Side-chain replacements in a nanobody against a fungal inhibitor I9 domain-containing protein

The target, an Agaricomycetes inhibitor I9 domain-containing protein or possibly one domain of it: MSDGAGSGTVAVAEYIVVFKEHATQEQVDRYAQDVSANGGHIEQRFGSLLNGFSATIPESYLTQLQGENLIDYIEPDQIVTTQ

The starting binder, a 126-residue nanobody: EVQLVESGGGVVQPGGSLRLSCAASGFTIRRHAMYWYRQAAGIERELIASINVLGRIYYVKSVKGRFTISRDNSENTMYLQMNSLRAEDTGLYYCAKPEPGVIVRGRFPSPDQLYWGQGTLVTVSS

This is the structural model for those sequences.
Amino acid sequence: MSDGAGSGTVAVAEYIVVFKEHATQEQVDRYAQDVSANGGHIEQRFGSLLNGFSATIPESYLTQLQGENLIDYIEPDQIVTTQ
Amino acid sequence: EVQLVESGGGVVQPGGSLRLSCAASGFTIRRHAMYWYRQAAGIERELIASINVLGRIYYVKSVKGRFTISRDNSENTMYLQMNSLRAEDTGLYYCAKPEPGVIVRGRFPSPDQLYWGQGTLVTVSS
């Protein structure tokens, strides 16, 4: 979630994409490449201890990831501002 | 099979402390965002604390400074240390994790996107 008041841009936000334990690093990397090809930007890859990456992902592409068999879950990578 | 089992609830005086545990099985707690929610009588479950897969921690304002979330990956267990307890903290405390395949778009998952433990009761009374 972007916390920019008055920015007016909410089409791209940072997410953590977590894959199921049996996903290989090659499979994770392929998803990262697909995110980049579809308007996203990979922020951090987590390696073998955590199959996943963080990335900015356009909402239109995020919706296309719904139901992907290898993805365990996707969550926002944001600090909640109402602390 | 995935299980979340909360424990450590009980009856305590105002100002007292309790440590809740959320023992996980069937998945590796290190690899998941984890949540503590509570539910007072007549109220919907409310998020009180979370820790994401990267270790980033969030507390709601009403518990910040009094409650501490942590996890022990070697025990596959999440904890909630609750200090300076007040009557308003009375309720059923749940741990939760995202259901497989969910995409969380808001600040936190909605209740129907979560797998829930069974809860542990905390009663703070004088």

The site centred on the target strand running from Asp72 to Pro76. The nanobody's CDR3 paired with this strand through backbone hydrogen bonds and reached across to the target's Glu59, Leu62 and Thr63 on a neighbouring helix. CDR1 lay by target Glu21 and Tyr73, while CDR2 covered a hydrophobic patch formed by target Ile16, Phe46 and Leu50.

All structures and outcomes here were computed, and none was measured. Numbering is sequential along each chain and follows no antibody scheme. Each design was made from the best one so far, the incumbent, and compared with it.

1. The V102A mutant looked like a wash for predicted binding. Binder Val102, in CDR3, made a backbone hydrogen bond to the backbone of target Ile74, and alanine kept it. A main-chain bond needs no particular side chain, which probably explains why trimming the valine cost nothing. The starting design remained the incumbent.

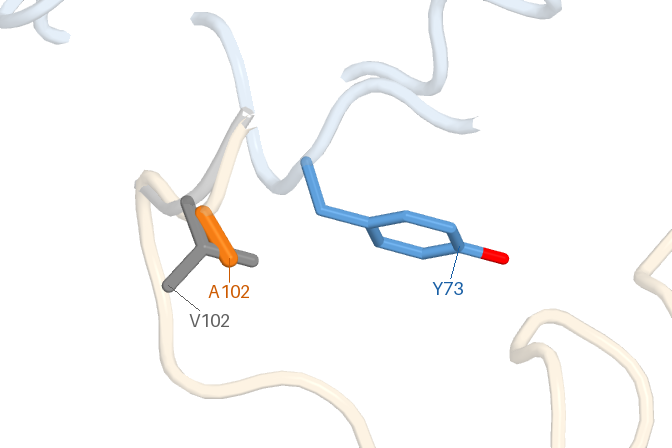
V102A beside target Tyr73, with the old side chain in gray, the new one in orange and the target in blue. The close-ups each come from a single predicted structure, whose polar contacts are dashed; the text follows the consensus of the predictions, so the two can differ.

2. Versus the incumbent, I103Y was predicted to bind worse. Binder Ile103 nestled against target Leu62, Gln66 and Ile74, between the helix and the strand. The tyrosine could not be placed reliably, so its contacts are unknown. My guess is that a long, rigid ring fitted poorly in a space that suited a compact aliphatic group. Isoleucine stayed.

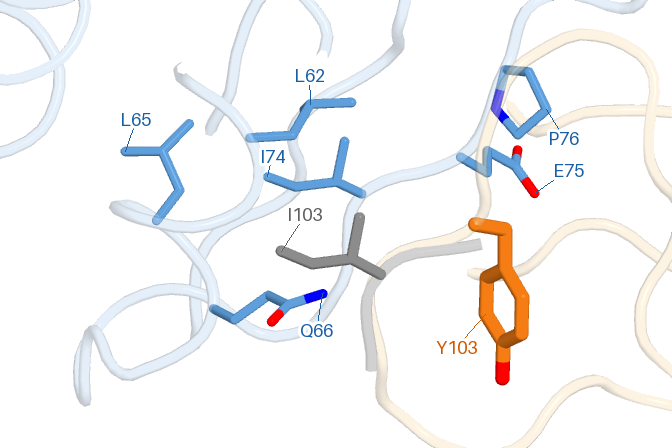
I103Y among target Leu62, Leu65, Gln66 and Ile74.

3. Against the incumbent, P98L was predicted to leave the nanobody a better binder. Binder Pro98, at the base of CDR3, rested on target Tyr73, and leucine had the same partner. The contacts alone therefore did not explain the gain. Leucine may have covered the aromatic ring more fully, or removing the proline may have relaxed the backbone. This design became the incumbent.

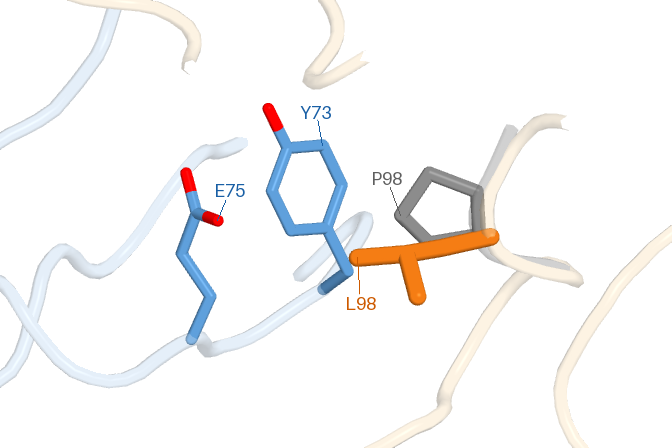
P98L with target Tyr73 and Glu75.

4. F108G: a better binder, by prediction. Binder Phe108, in CDR3, had no lasting contact with the target, and glycine only grazed target Ile79. The more telling changes were in CDR2, where binder Asn52 settled against target Glu75 and hydrogen-bonded to the backbone of target Asp77. The backbone of binder Val53 also gained a hydrogen bond to that glutamate. Shedding an unused ring, or gaining glycine's flexibility, plausibly let the nanobody seat more closely. The incumbent was now P98L+F108G.

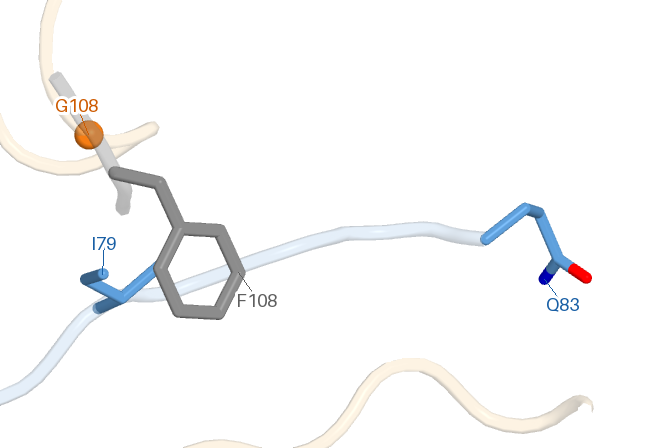
F108G near target Ile79 and Gln83.

5. R107I rendered the nanobody far less potent in its modelled binding. Binder Arg107 hydrogen-bonded to target Thr82, near the end of the chain, whereas isoleucine, with no polar group on its side chain, found no stable partner. The losses spread: binder Gly106 gave up its backbone pairing with target Val80, binder Tyr58 left target Thr81, and binder Asn52 no longer pressed on target Glu75. I infer that the arginine helped hold the target's tail against the nanobody. The replacement was dropped.

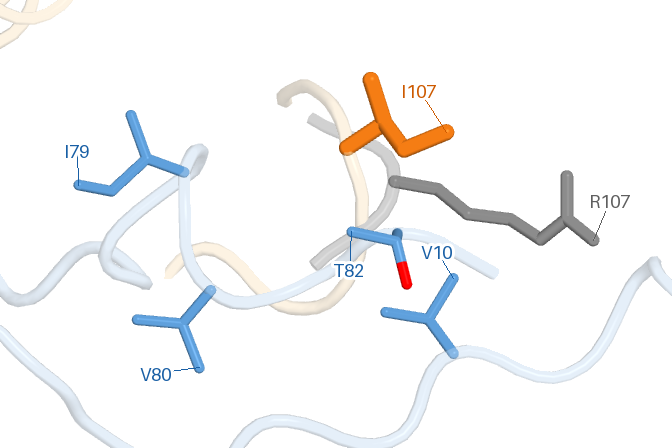
R107I with target Val10, Ile79, Val80 and Thr82.

6. What R105N did to predicted binding, relative to the incumbent, was reduce it sharply. Binder Arg105 reached from CDR3 to the target helix, forming a salt bridge with Glu59, lying along Leu62 and hydrogen-bonding to Thr63. Asparagine lost all of this and merely brushed target Tyr15 and Pro76. Short and neutral, it apparently offered neither the reach nor the charge that this surface called for. Arginine was retained.

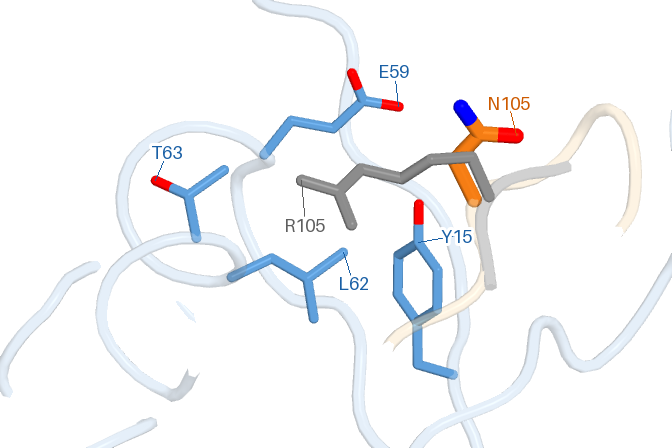
R105N facing target Tyr15, Glu59, Leu62 and Thr63.

7. Honestly, the R31K mutant looked no different from the incumbent in computed binding. Binder Arg31, in CDR1, lay against target Glu21, formed a salt bridge with it and hydrogen-bonded to the backbone of target Phe19. Lysine kept only the bond from its own backbone to target Tyr73. The side-chain contacts thus seemed to be worth little, perhaps because water competes well for polar groups at the edge of an interface. The incumbent stood.

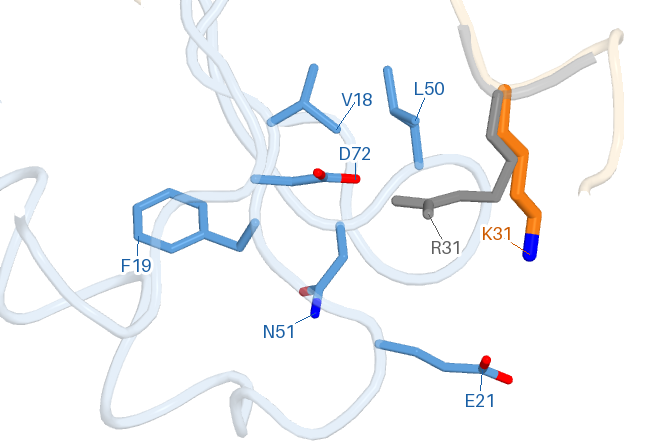
R31K near target Phe19, Glu21 and Leu50.

8. Versus the incumbent, P100N was expected to bind far worse. Proline and asparagine alike only skimmed target Asp72 from this CDR3 position, but their neighbours rearranged. The backbone bond to target Ile74 passed from binder Val102 to binder Gly101, and the valine now leaned on target Gln66 and Ile74. Binder Gly101 also lost its bond to target Gln66, and binder Arg56 came away from target Gln78. The proline ring probably held the loop in register with the target strand, and it stayed in the incumbent.

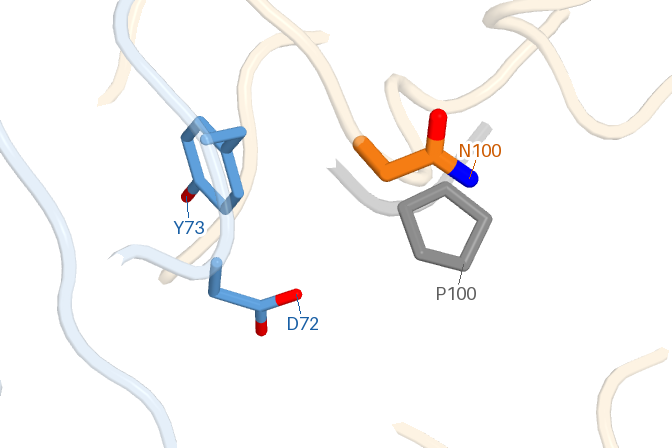
P100N beside target Asp72 and Tyr73.

9. Against the incumbent, I103T was predicted to leave the nanobody a poorer binder. Binder Ile103 by now touched target Leu65 as well as Leu62, Gln66 and Ile74, and threonine no longer reached Leu65. Target Gln66 also traded a hydrogen bond with the backbone of binder Gly101 for one with binder Arg105. A smaller, more polar side chain likely underfilled this greasy recess. Taken with the tyrosine result, that suggested a need for both the size and the character of isoleucine, which was kept.

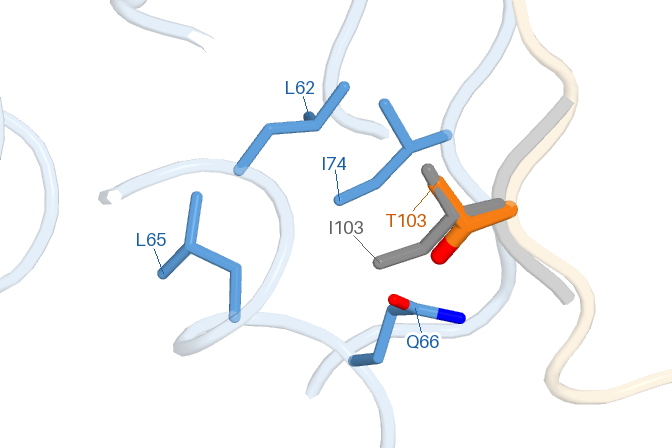
I103T against target Leu62, Leu65, Gln66 and Ile74.

10. E99Q: no real change in predicted binding. Binder Glu99, in CDR3, had only a glancing contact with target Asp72, as did glutamine. Removing a negative charge near an aspartate can relieve repulsion, but these residues were presumably too loosely associated for it to matter. The replacement was not carried forward.

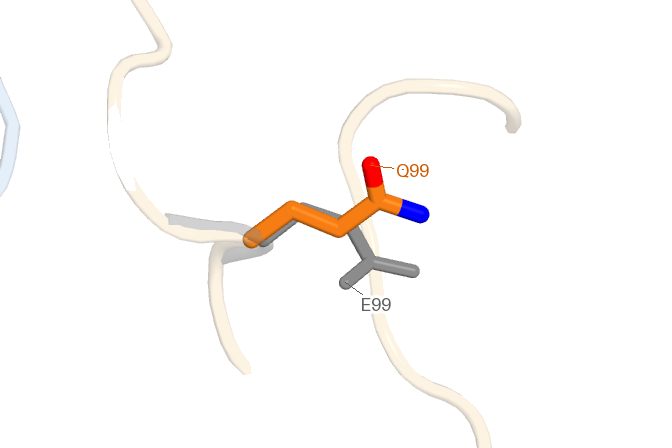
E99Q, with no target residue near enough to be drawn.

11. R105H rendered the nanobody less potent at binding the target, according to the prediction. Histidine hydrogen-bonded to target Glu59, but it lacked the arginine's salt bridge and its contacts with target Leu62 and Thr63. New packing between binder Val104 and target Glu75 did not make up the difference. Histidine is shorter than arginine and mostly neutral, though its remaining link to the helix may explain why it fared less badly than asparagine. The incumbent was unchanged.

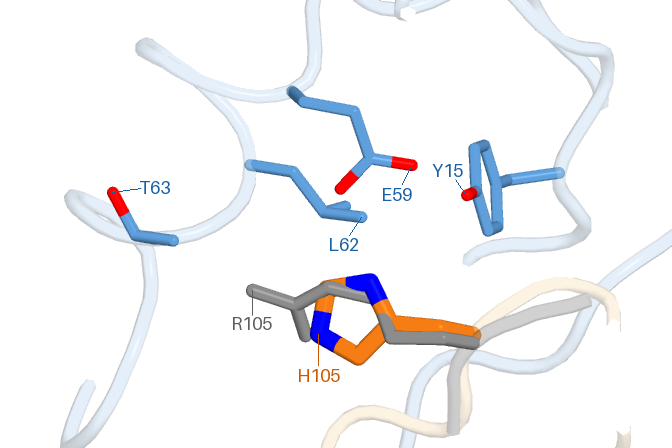
R105H with target Tyr15, Glu59, Leu62 and Thr63.

12. What G101R did to modelled binding, relative to the incumbent, was reduce it. The backbone of binder Gly101 hydrogen-bonded to target Gln66 and Asp72. Arginine preserved those bonds and added one to target Asn69, while binder Val104 gained contact with target Glu75, so the contacts did not account for the loss. This part of CDR3 may need a backbone shape that comes most easily to glycine. The arginine was not adopted.

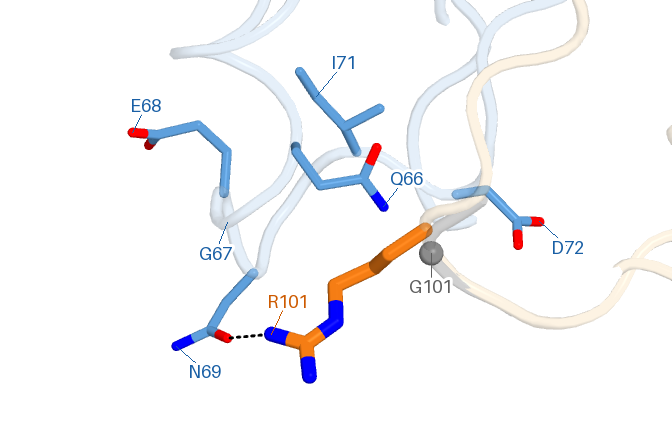
G101R near target Gln66, Asn69, Ile71 and Asp72.

13. The G108R mutant looked like a step backward in predicted binding. Binder Gly108 lightly touched target Ile79, and arginine found no consistent partner. Binder Tyr35 regained a hydrogen bond to target Glu75, but the contacts that had arrived with the glycine, from binder Asn52 and Val53 to target Glu75 and Asp77, disappeared. With phenylalanine and arginine both inferior, bulk or lost flexibility seemed a likelier cause than charge. Glycine remained.

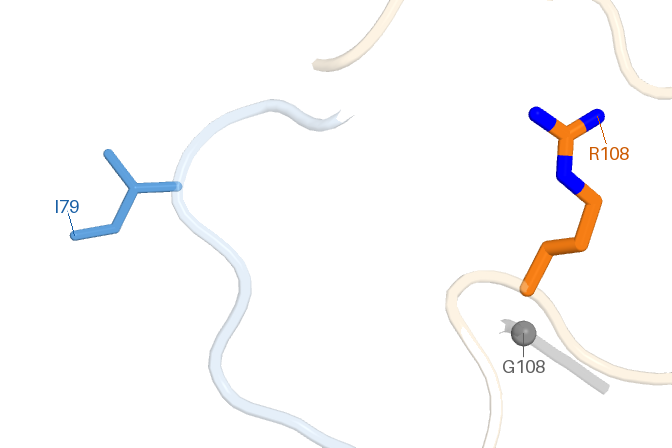
G108R beside target Ile79.

14. Versus the incumbent, S110T was computed to bind about equally well. Neither serine nor threonine engaged the target persistently from this late position in CDR3. Target Glu75 gained packing with binder Val104 and lost it with binder Asn52, to no evident net effect. That was reasonable for a conservative change away from the contact surface, and the incumbent held.

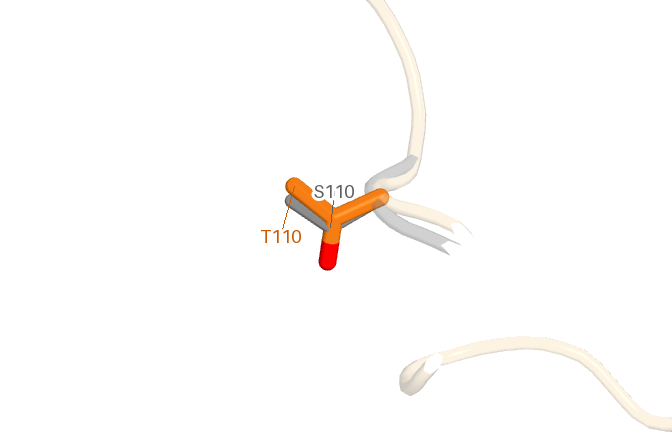
S110T, with no target residue close enough to show.

15. Against the incumbent, V102I was predicted to leave the nanobody a far poorer binder. Isoleucine kept the valine's backbone bond to target Ile74, and the only contact lost was between binder Arg56 and target Gln78, which hardly explained so large a drop. Since alanine had been tolerated, albeit in the starting design, I suspect a size limit where CDR3 lay against the strand. Valine stayed.

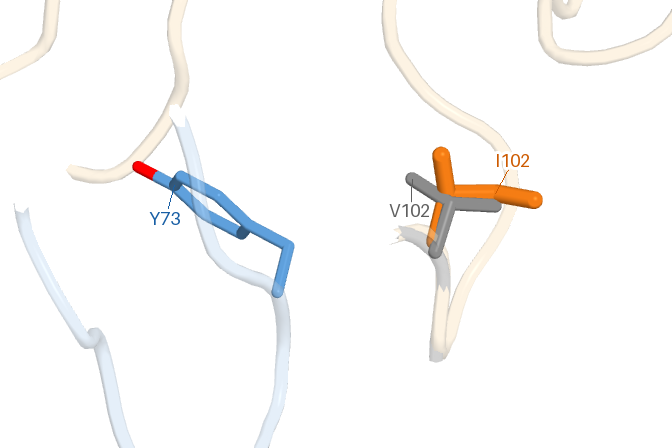
V102I next to target Tyr73.

16. R31Q: essentially no change in expected binding. Like lysine, glutamine gave up the arginine's contacts with target Phe19 and Glu21 while keeping the backbone bond to target Tyr73. This time the positive charge went too, strengthening the inference that this CDR1 salt bridge contributed little. With nothing gained, the incumbent kept its arginine.

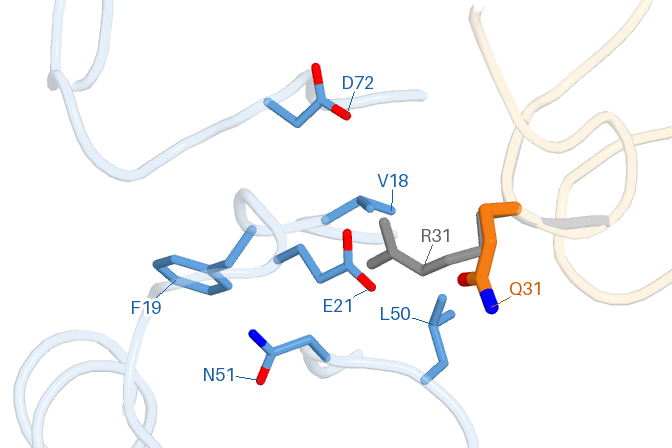
R31Q near target Phe19, Glu21 and Leu50.

17. N52R rendered the nanobody far less potent in predicted binding. Binder Asn52, in CDR2, sat against target Glu75 and bonded to the backbone of target Asp77. Arginine formed salt bridges with both acids and hydrogen-bonded to the backbones of target Pro76 and Gln78, and binder Val104 gained packing with target Glu75. However, the backbone bonds from binder Val53 to target Glu75 and from binder Gly106 to target Val80 broke, and binder Arg56 left target Gln78. The long side chain probably won its own contacts by pushing the surrounding interface apart. It was discarded.

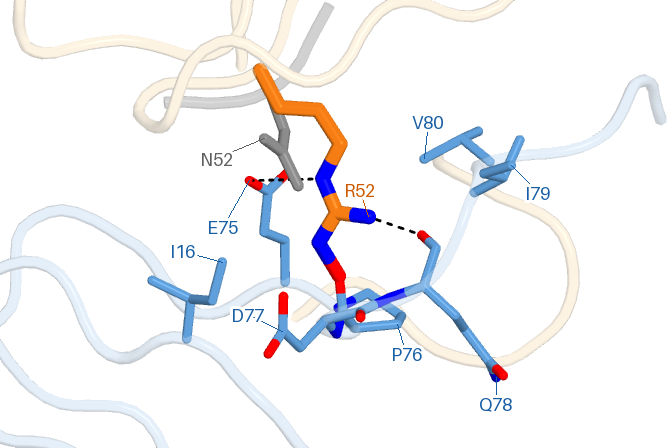
N52R among target Glu75, Pro76, Asp77 and Gln78.

The best design overall was P98L+F108G, predicted to bind far better than the start, although its modelled interface was only moderately confident.

Its sequence: EVQLVESGGGVVQPGGSLRLSCAASGFTIRRHAMYWYRQAAGIERELIASINVLGRIYYVKSVKGRFTISRDNSENTMYLQMNSLRAEDTGLYYCAKLEPGVIVRGRGPSPDQLYWGQGTLVTVSS

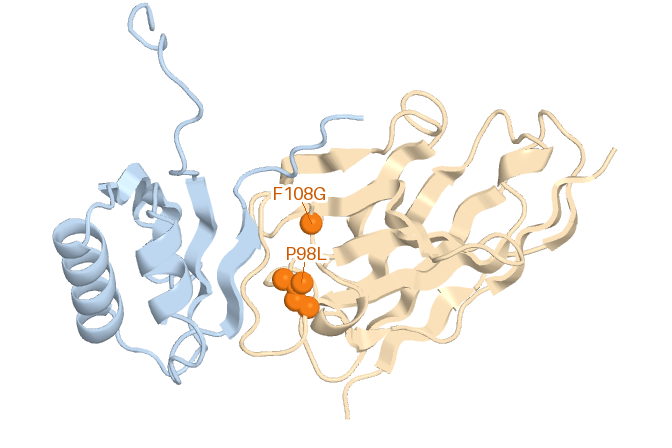
The final complex, with the target in pale blue, the binder in pale orange and the P98L+F108G replacements as orange spheres.

The predictions favored a binder whose CDR3 backbone paired with target Asp72 and Ile74, with side chains anchoring it around that strand. At the target helix, they preferred the aliphatic binder Ile103 for the recess by target Leu62 and Leu65, and the long, positive binder Arg105 for target Glu59. At the tail, they preferred binder Arg107, able to hydrogen-bond to target Thr82. Binder Leu98 suited target Tyr73, and the compact, polar binder Asn52 suited target Glu75 and Asp77. Binder Val53 and Leu54 covered the hydrophobic patch around target Ile16, but were never varied.

The predictions also favored binder residues that seemed to shape the loop: proline at 100, glycine at 101 and 108, and valine or alanine at 102. Binder positions 31, 99 and 110 tolerated the replacements tried. The changes to avoid were shortening the anchoring arginines, putting a bulky aromatic or small polar residue at 103, replacing the proline at 100, and enlarging 52, 101, 102 or 108, even where a larger side chain offered new hydrogen bonds or salt bridges.